# Fitting a nanobody to a soil bacterial protein

The surface this nanobody covers spans several β-strands, an adjoining loop and a short helix near the target's C-terminus. It offers exposed backbone, a hydrophobic patch and scattered charges. The target is a protein, or possibly one domain, from the uncultured bacterium genome assembly Metasoil_fosmids_resub.

Target sequence: MSGRKFQIVVLDRGFVYAGHVAIEGDWVDIEDAINLRYWGTTRGLGQLALEGPTDGTKIDRVGHVRAPIRALISLIDTREESWTQS

Starting nanobody: QVQLVESGGGLVQTGDSLRLSCAASGRTFHLFAMGWFRQAPGKERELVAAINNNGKRTYYADFAKGRFTISRDNAKNMLYLRMSSLKPEDTAVYYCAASSDNNPRKVKEDDVYWGQGTQVTVSS

Nothing here is measured: all structures and outcomes are computational predictions. Residues are numbered sequentially along each chain, without an antibody numbering scheme. Every swap is in the binder, and each trial modifies the current lead, initially the starting nanobody.

## CDR3 along the target's strand

Trial 1. What does p.Ser100His do in CDR3?

Result: The variant ranks higher and becomes the current lead. Ser100 lies against target Lys58 and hydrogen-bonds to the backbone of Ile59. Histidine preserves these interactions and reaches target Asp60, adding packing and a hydrogen bond. Its longer polar side chain plausibly suits that carboxylate, although binder Arg27 loses some contact elsewhere.

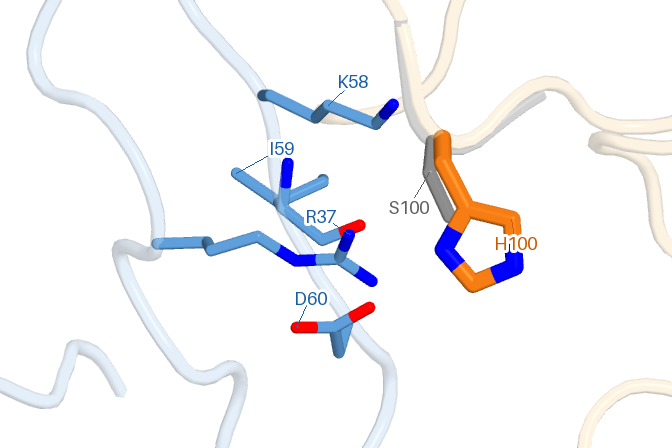
The p.Ser100His swap near target Lys58, Ile59 and Asp60, with the old side chain gray, the new one orange and target residues blue. Dashes in these pictures mark polar contacts in a single prediction; only those that persist from model to model count as bonds in the text.

Trial 2. How does p.Tyr113Phe, at the end of CDR3, fare?

Result: It underperforms in silico and is dropped. Both rings rest against target Arg61, but phenylalanine lacks the hydroxyl to hydrogen-bond with that residue's backbone. Binder Val2 gains a bond there, while His100 loses its bond to target Asp60 and His30 its bond to target Trp83. The cost may therefore extend beyond the hydroxyl.

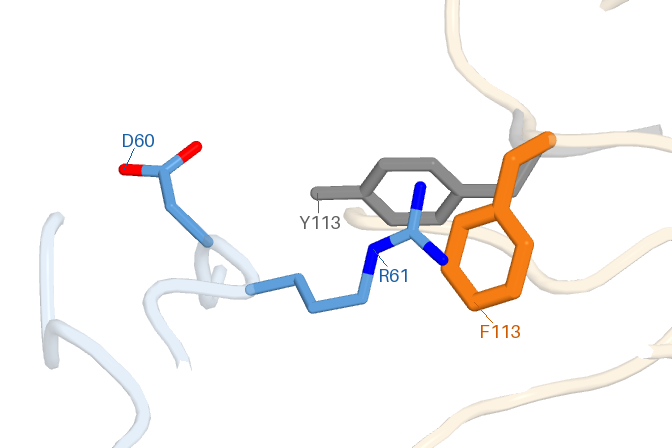
The p.Tyr113Phe swap beside target Asp60 and Arg61.

## CDR1 and the flanks of the interface

Trial 3. What follows from pairing p.Arg27Gln in CDR1 with p.Asn103Lys in CDR3?

Result: The pair ranks far lower and is discarded. Arg27 packs against target His20 and forms salt bridges with Glu31 and Asp32, whereas neutral glutamine only touches Asp32. Lys103 hardly reaches target Asp55, which asparagine contacts. Losing charge complementarity may matter, but neither swap is tested alone.

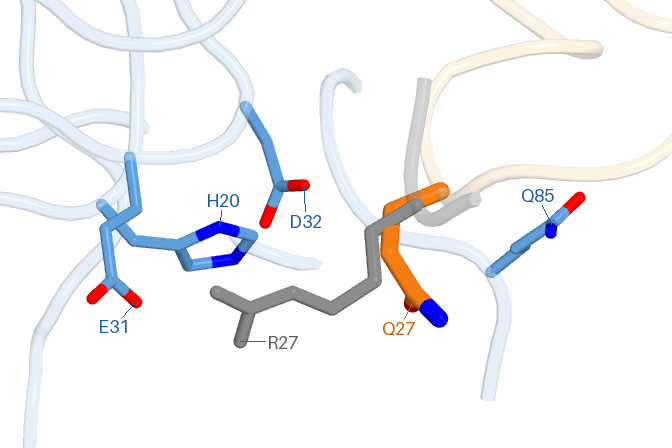
The p.Arg27Gln swap near target His20, Glu31 and Asp32.

Trial 4. What happens when p.Leu31Ser in CDR1 accompanies p.Tyr113Phe?

Result: This combination outperforms the current lead in silico, and both swaps carry forward. Leu31 touches target Phe6, Ile34 and Trp83; serine retains only Trp83. Phe113 again packs against target Arg61 without a hydrogen bond, while binder Gln1 and Val2 gain backbone bonds to target Asp32 and Arg61, respectively.

Comparison with trial 2 points to Ser31 as the helpful difference. A smaller residue may let the binder settle differently, even at the expense of hydrophobic contact.

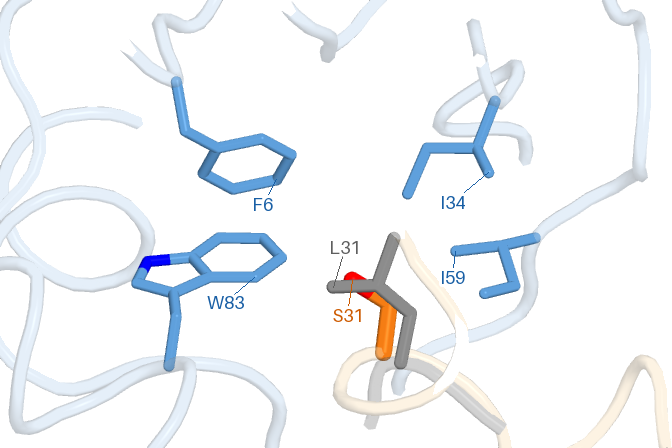
The p.Leu31Ser swap facing target Phe6, Ile34 and Trp83.

## Around target Ile59 and the neighboring loop

Trial 5. How do p.Phe32Leu in CDR1 and p.Asn102Thr in CDR3 perform together?

Result: They are computed to be strongly unfavorable and are not kept. The variant has no reliable docked position. In the current lead, Phe32 covers target Ile34, Ile59, Asp60 and Arg61, while Asn102 hydrogen-bonds to the backbone of Thr54 and Thr57. Leucine offers less flat surface and threonine has a shorter reach, so either could be responsible.

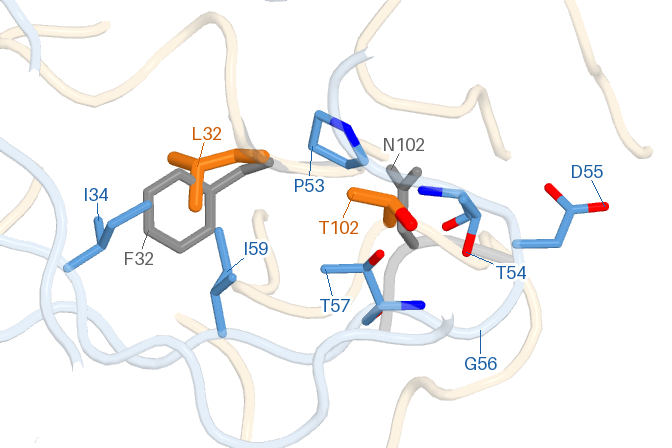
The p.Asn102Thr and p.Phe32Leu swaps, overlaid on the earlier design's pose, near target Ile34, Thr54, Thr57 and Ile59.

Trial 6. What is the effect of p.Asp101Ile in CDR3?

Result: The design ranks far lower, leaving the current lead in place. Asp101 packs against target Lys58, but with isoleucine the binder's placement becomes uncertain. That modest contact hardly explains so large a drop. Aspartate may complement the lysine's charge or help shape CDR3.

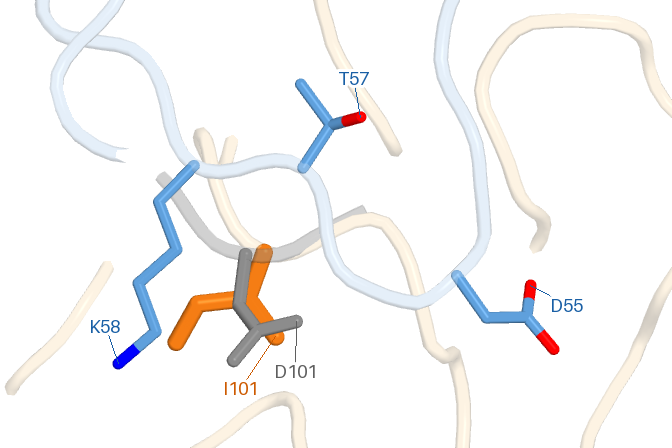
The p.Asp101Ile swap, overlaid on the earlier design's pose, beside target Thr57 and Lys58.

Trial 7. What about p.Phe32Asp together with p.Asp101Ser?

Result: This pair underperforms badly in silico and is set aside. No dependable complex emerges. Aspartate at 32 replaces a ring lying on target Ile34 and Ile59 with a charge that would be costly to bury. Serine at 101 removes the acid beside target Lys58. Their separate effects are unresolved.

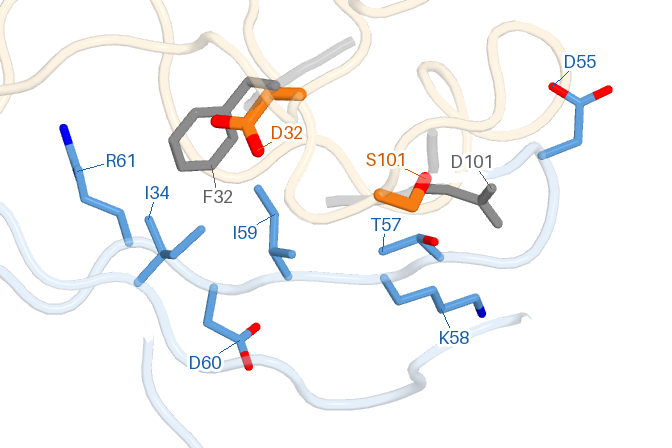
The p.Phe32Asp and p.Asp101Ser swaps, overlaid on the earlier design's pose, near target Ile34, Lys58 and Ile59.

Trial 8. Where does p.Phe32Asn, combined with p.Asn53Val in CDR2, rank?

Result: It ranks far lower and is dropped. Again, the model cannot place the binder with confidence. A small polar amide is probably a poor substitute for Phe32 over the target's isoleucines. Valine also replaces the asparagine that rests on target Pro53, so the blame cannot be assigned.

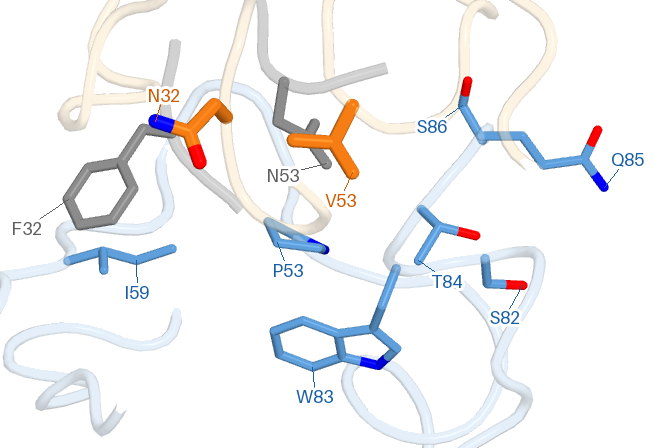
The p.Phe32Asn and p.Asn53Val swaps near target Pro53, Ile59 and Trp83.

Trial 9. What does p.Asn53Ser do alone?

Result: The ranking is essentially unchanged, and Asn53 stays. The shorter serine only grazes target Pro53, suggesting that asparagine's packing there contributes little.

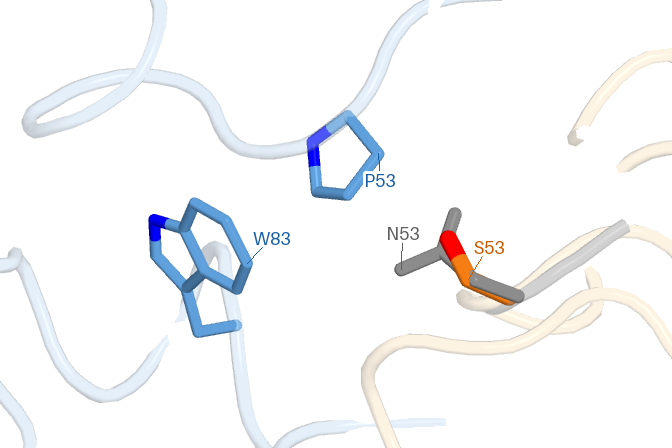
The p.Asn53Ser swap near target Pro53 and Trp83.

## CDR1 near target Phe6

Trial 10. How does p.Thr28Val compare?

Result: The swap is computed to be unfavorable and is not retained. Thr28 touches target Phe6 and Asp32 and hydrogen-bonds to the Asp32 backbone. Valine, similar in size but lacking a hydroxyl, loses that bond and trades Phe6 for Ile34. Binder Gln1 also loses its bond to Asp32. This spot appears to prefer a polar partner.

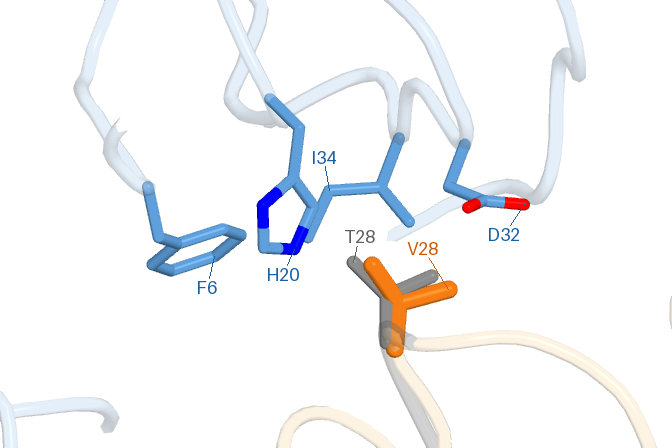
The p.Thr28Val swap among target Phe6, Asp32 and Ile34.

Trial 11. What comes of p.His30Met with p.Ser31Ala?

Result: The variant ranks higher and takes over as the current lead, with both swaps. Methionine keeps histidine's packing against target Phe6, Trp83 and Thr84 but gives up its bond to the Trp83 backbone, which binder Asn53 now engages. Ala31, like serine, touches Trp83. Elsewhere, Arg27 gains a backbone bond to target His20, and Asn74 leaves target Ser86. Nonpolar side chains may suit this aromatic patch, though neither swap can be credited individually.

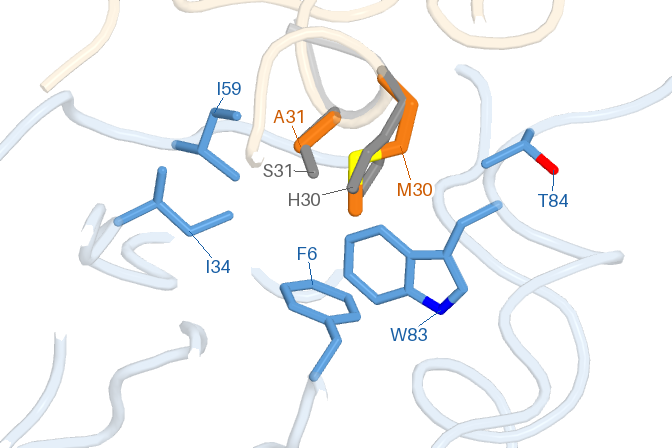
The p.His30Met and p.Ser31Ala swaps against target Phe6, Trp83 and Thr84.

## The center and rim of the interface

Trial 12. How does p.Phe32Leu fare alongside p.Asp111Asn in CDR3?

Result: The two are computed to be highly unfavorable and are discarded. The binder has no convincing placement. Asp111 makes no consistent target contact in the current lead, so suspicion falls on losing the Phe32 ring from target Ile34, Ile59 and Arg61. An indirect effect of neutralizing Asp111 remains possible.

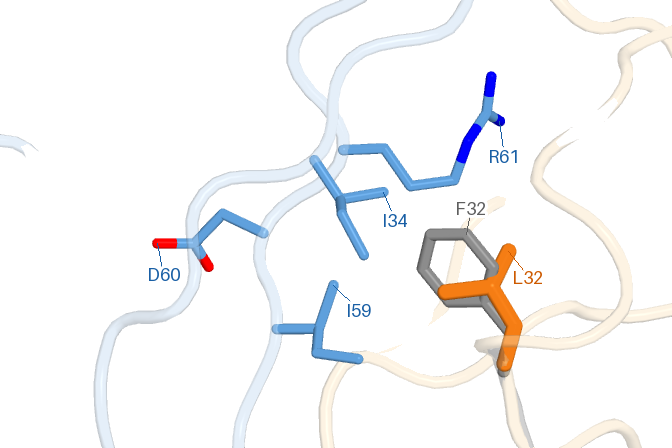
The p.Phe32Leu swap near target Ile34, Ile59 and Arg61.

Trial 13. What results from p.Arg57Ser in CDR2 plus p.Phe113Tyr?

Result: The variant ranks about level, so the current lead stands. Serine loses arginine's salt bridge to target Asp55, while tyrosine restores the hydrogen bond to the backbone of target Arg61. The changes may offset each other, or both may matter little here.

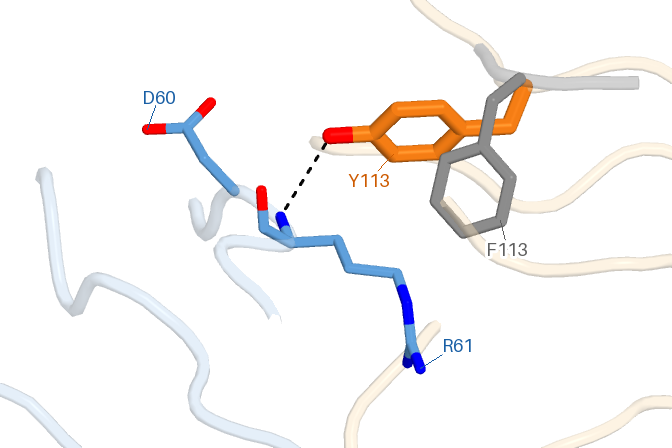
The p.Phe113Tyr swap beside target Asp60 and Arg61.

Trial 14. What do p.Met30Ile in CDR1 and p.Lys56Ser in CDR2 do?

Result: They make no appreciable difference to the ranking and are not adopted. Ile30 keeps target Phe6 and Thr84 but loses Trp83. Ser56, like lysine, touches target Ser86. Binder Asn54 gains contacts with target Thr84 and Gln85, perhaps compensating as Arg27 loses its salt bridges. Those bridges alone may therefore not explain trial 3.

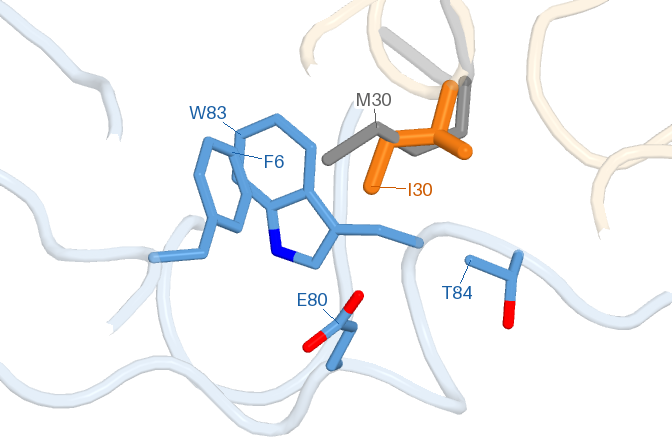
The p.Met30Ile swap near target Phe6, Trp83 and Thr84.

Trial 15. What is the effect of p.Asn102Leu?

Result: It underperforms severely in silico, and Asn102 stays. No trustworthy binding position is predicted. Leucine is close to asparagine in size but has no amide to hydrogen-bond with the backbone of target Thr54. That loss may also unsettle the main-chain pairing with target Thr57.

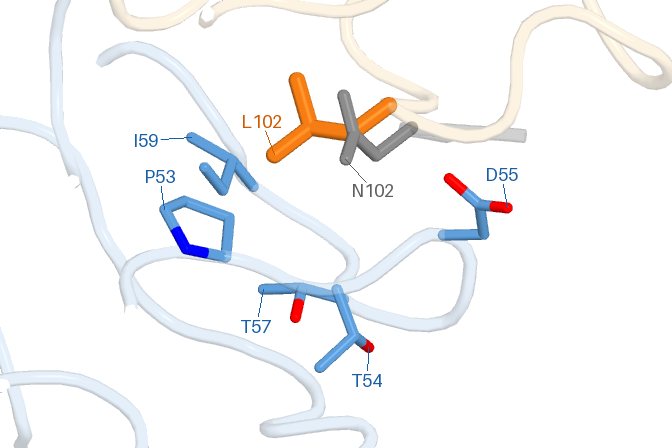
The p.Asn102Leu swap near target Thr54 and Thr57.

Trial 16. How does p.Gly26Pro in CDR1 perform?

Result: The design ranks far lower and is dropped. Either residue merely brushes target Asp32, so direct contact explains little. However, binder Gln1 loses its contacts with target Asp32 and Arg61, and Arg27 its backbone bond to target His20. Proline probably restricts a backbone shape that glycine allows.

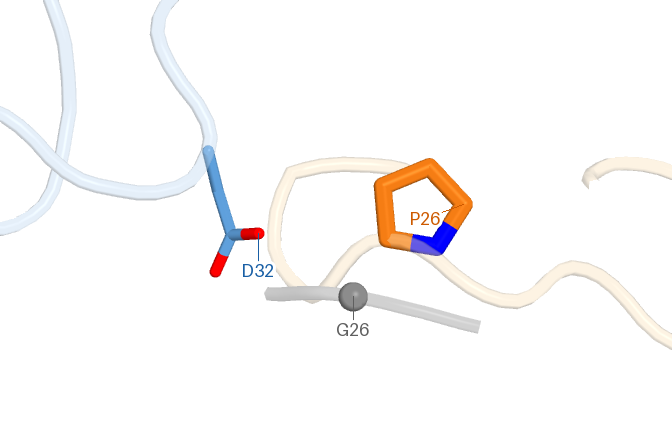
The p.Gly26Pro swap beside target Asp32.

## The whole interface

The best design comes from trial 11 and carries p.His30Met, p.Leu31Ala, p.Ser100His and p.Tyr113Phe relative to the start. It ranks far higher than the starting nanobody, with a confidently predicted interface.

Final nanobody: QVQLVESGGGLVQTGDSLRLSCAASGRTFMAFAMGWFRQAPGKERELVAAINNNGKRTYYADFAKGRFTISRDNAKNMLYLRMSSLKPEDTAVYYCAASHDNNPRKVKEDDVFWGQGTQVTVSS

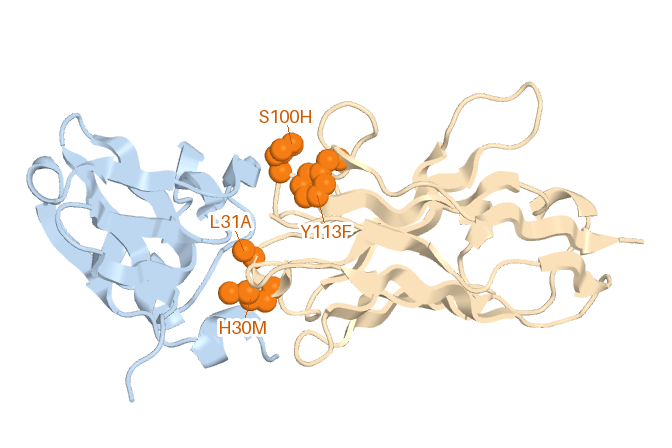
The final complex, with the target pale blue, the binder pale orange and side chains that differ from the start shown as orange spheres.

In CDR3, the predictions favor histidine at 100 along target Ile59, aspartate at 101 near target Lys58, and asparagine at 102 to bond with the target's loop backbone. Position 113 accommodates either tested aromatic ring against target Arg61, depending on the other swaps.

In CDR1, they favor flexible Gly26, a hydroxyl at 28 for the backbone of target Asp32, and a hydrophobic residue at 30 with a small one at 31 beside target Phe6 and Trp83. They also support keeping Arg27 near the target's acids and Phe32 over its isoleucines, although both are only ever changed in pairs. CDR2 appears more tolerant, with serine at 53, 56 or 57 appearing in variants that rank about level.

The predictions argue against proline at 26, nonpolar replacements at 28, 101 or 102, and giving up the aromatic ring at 32.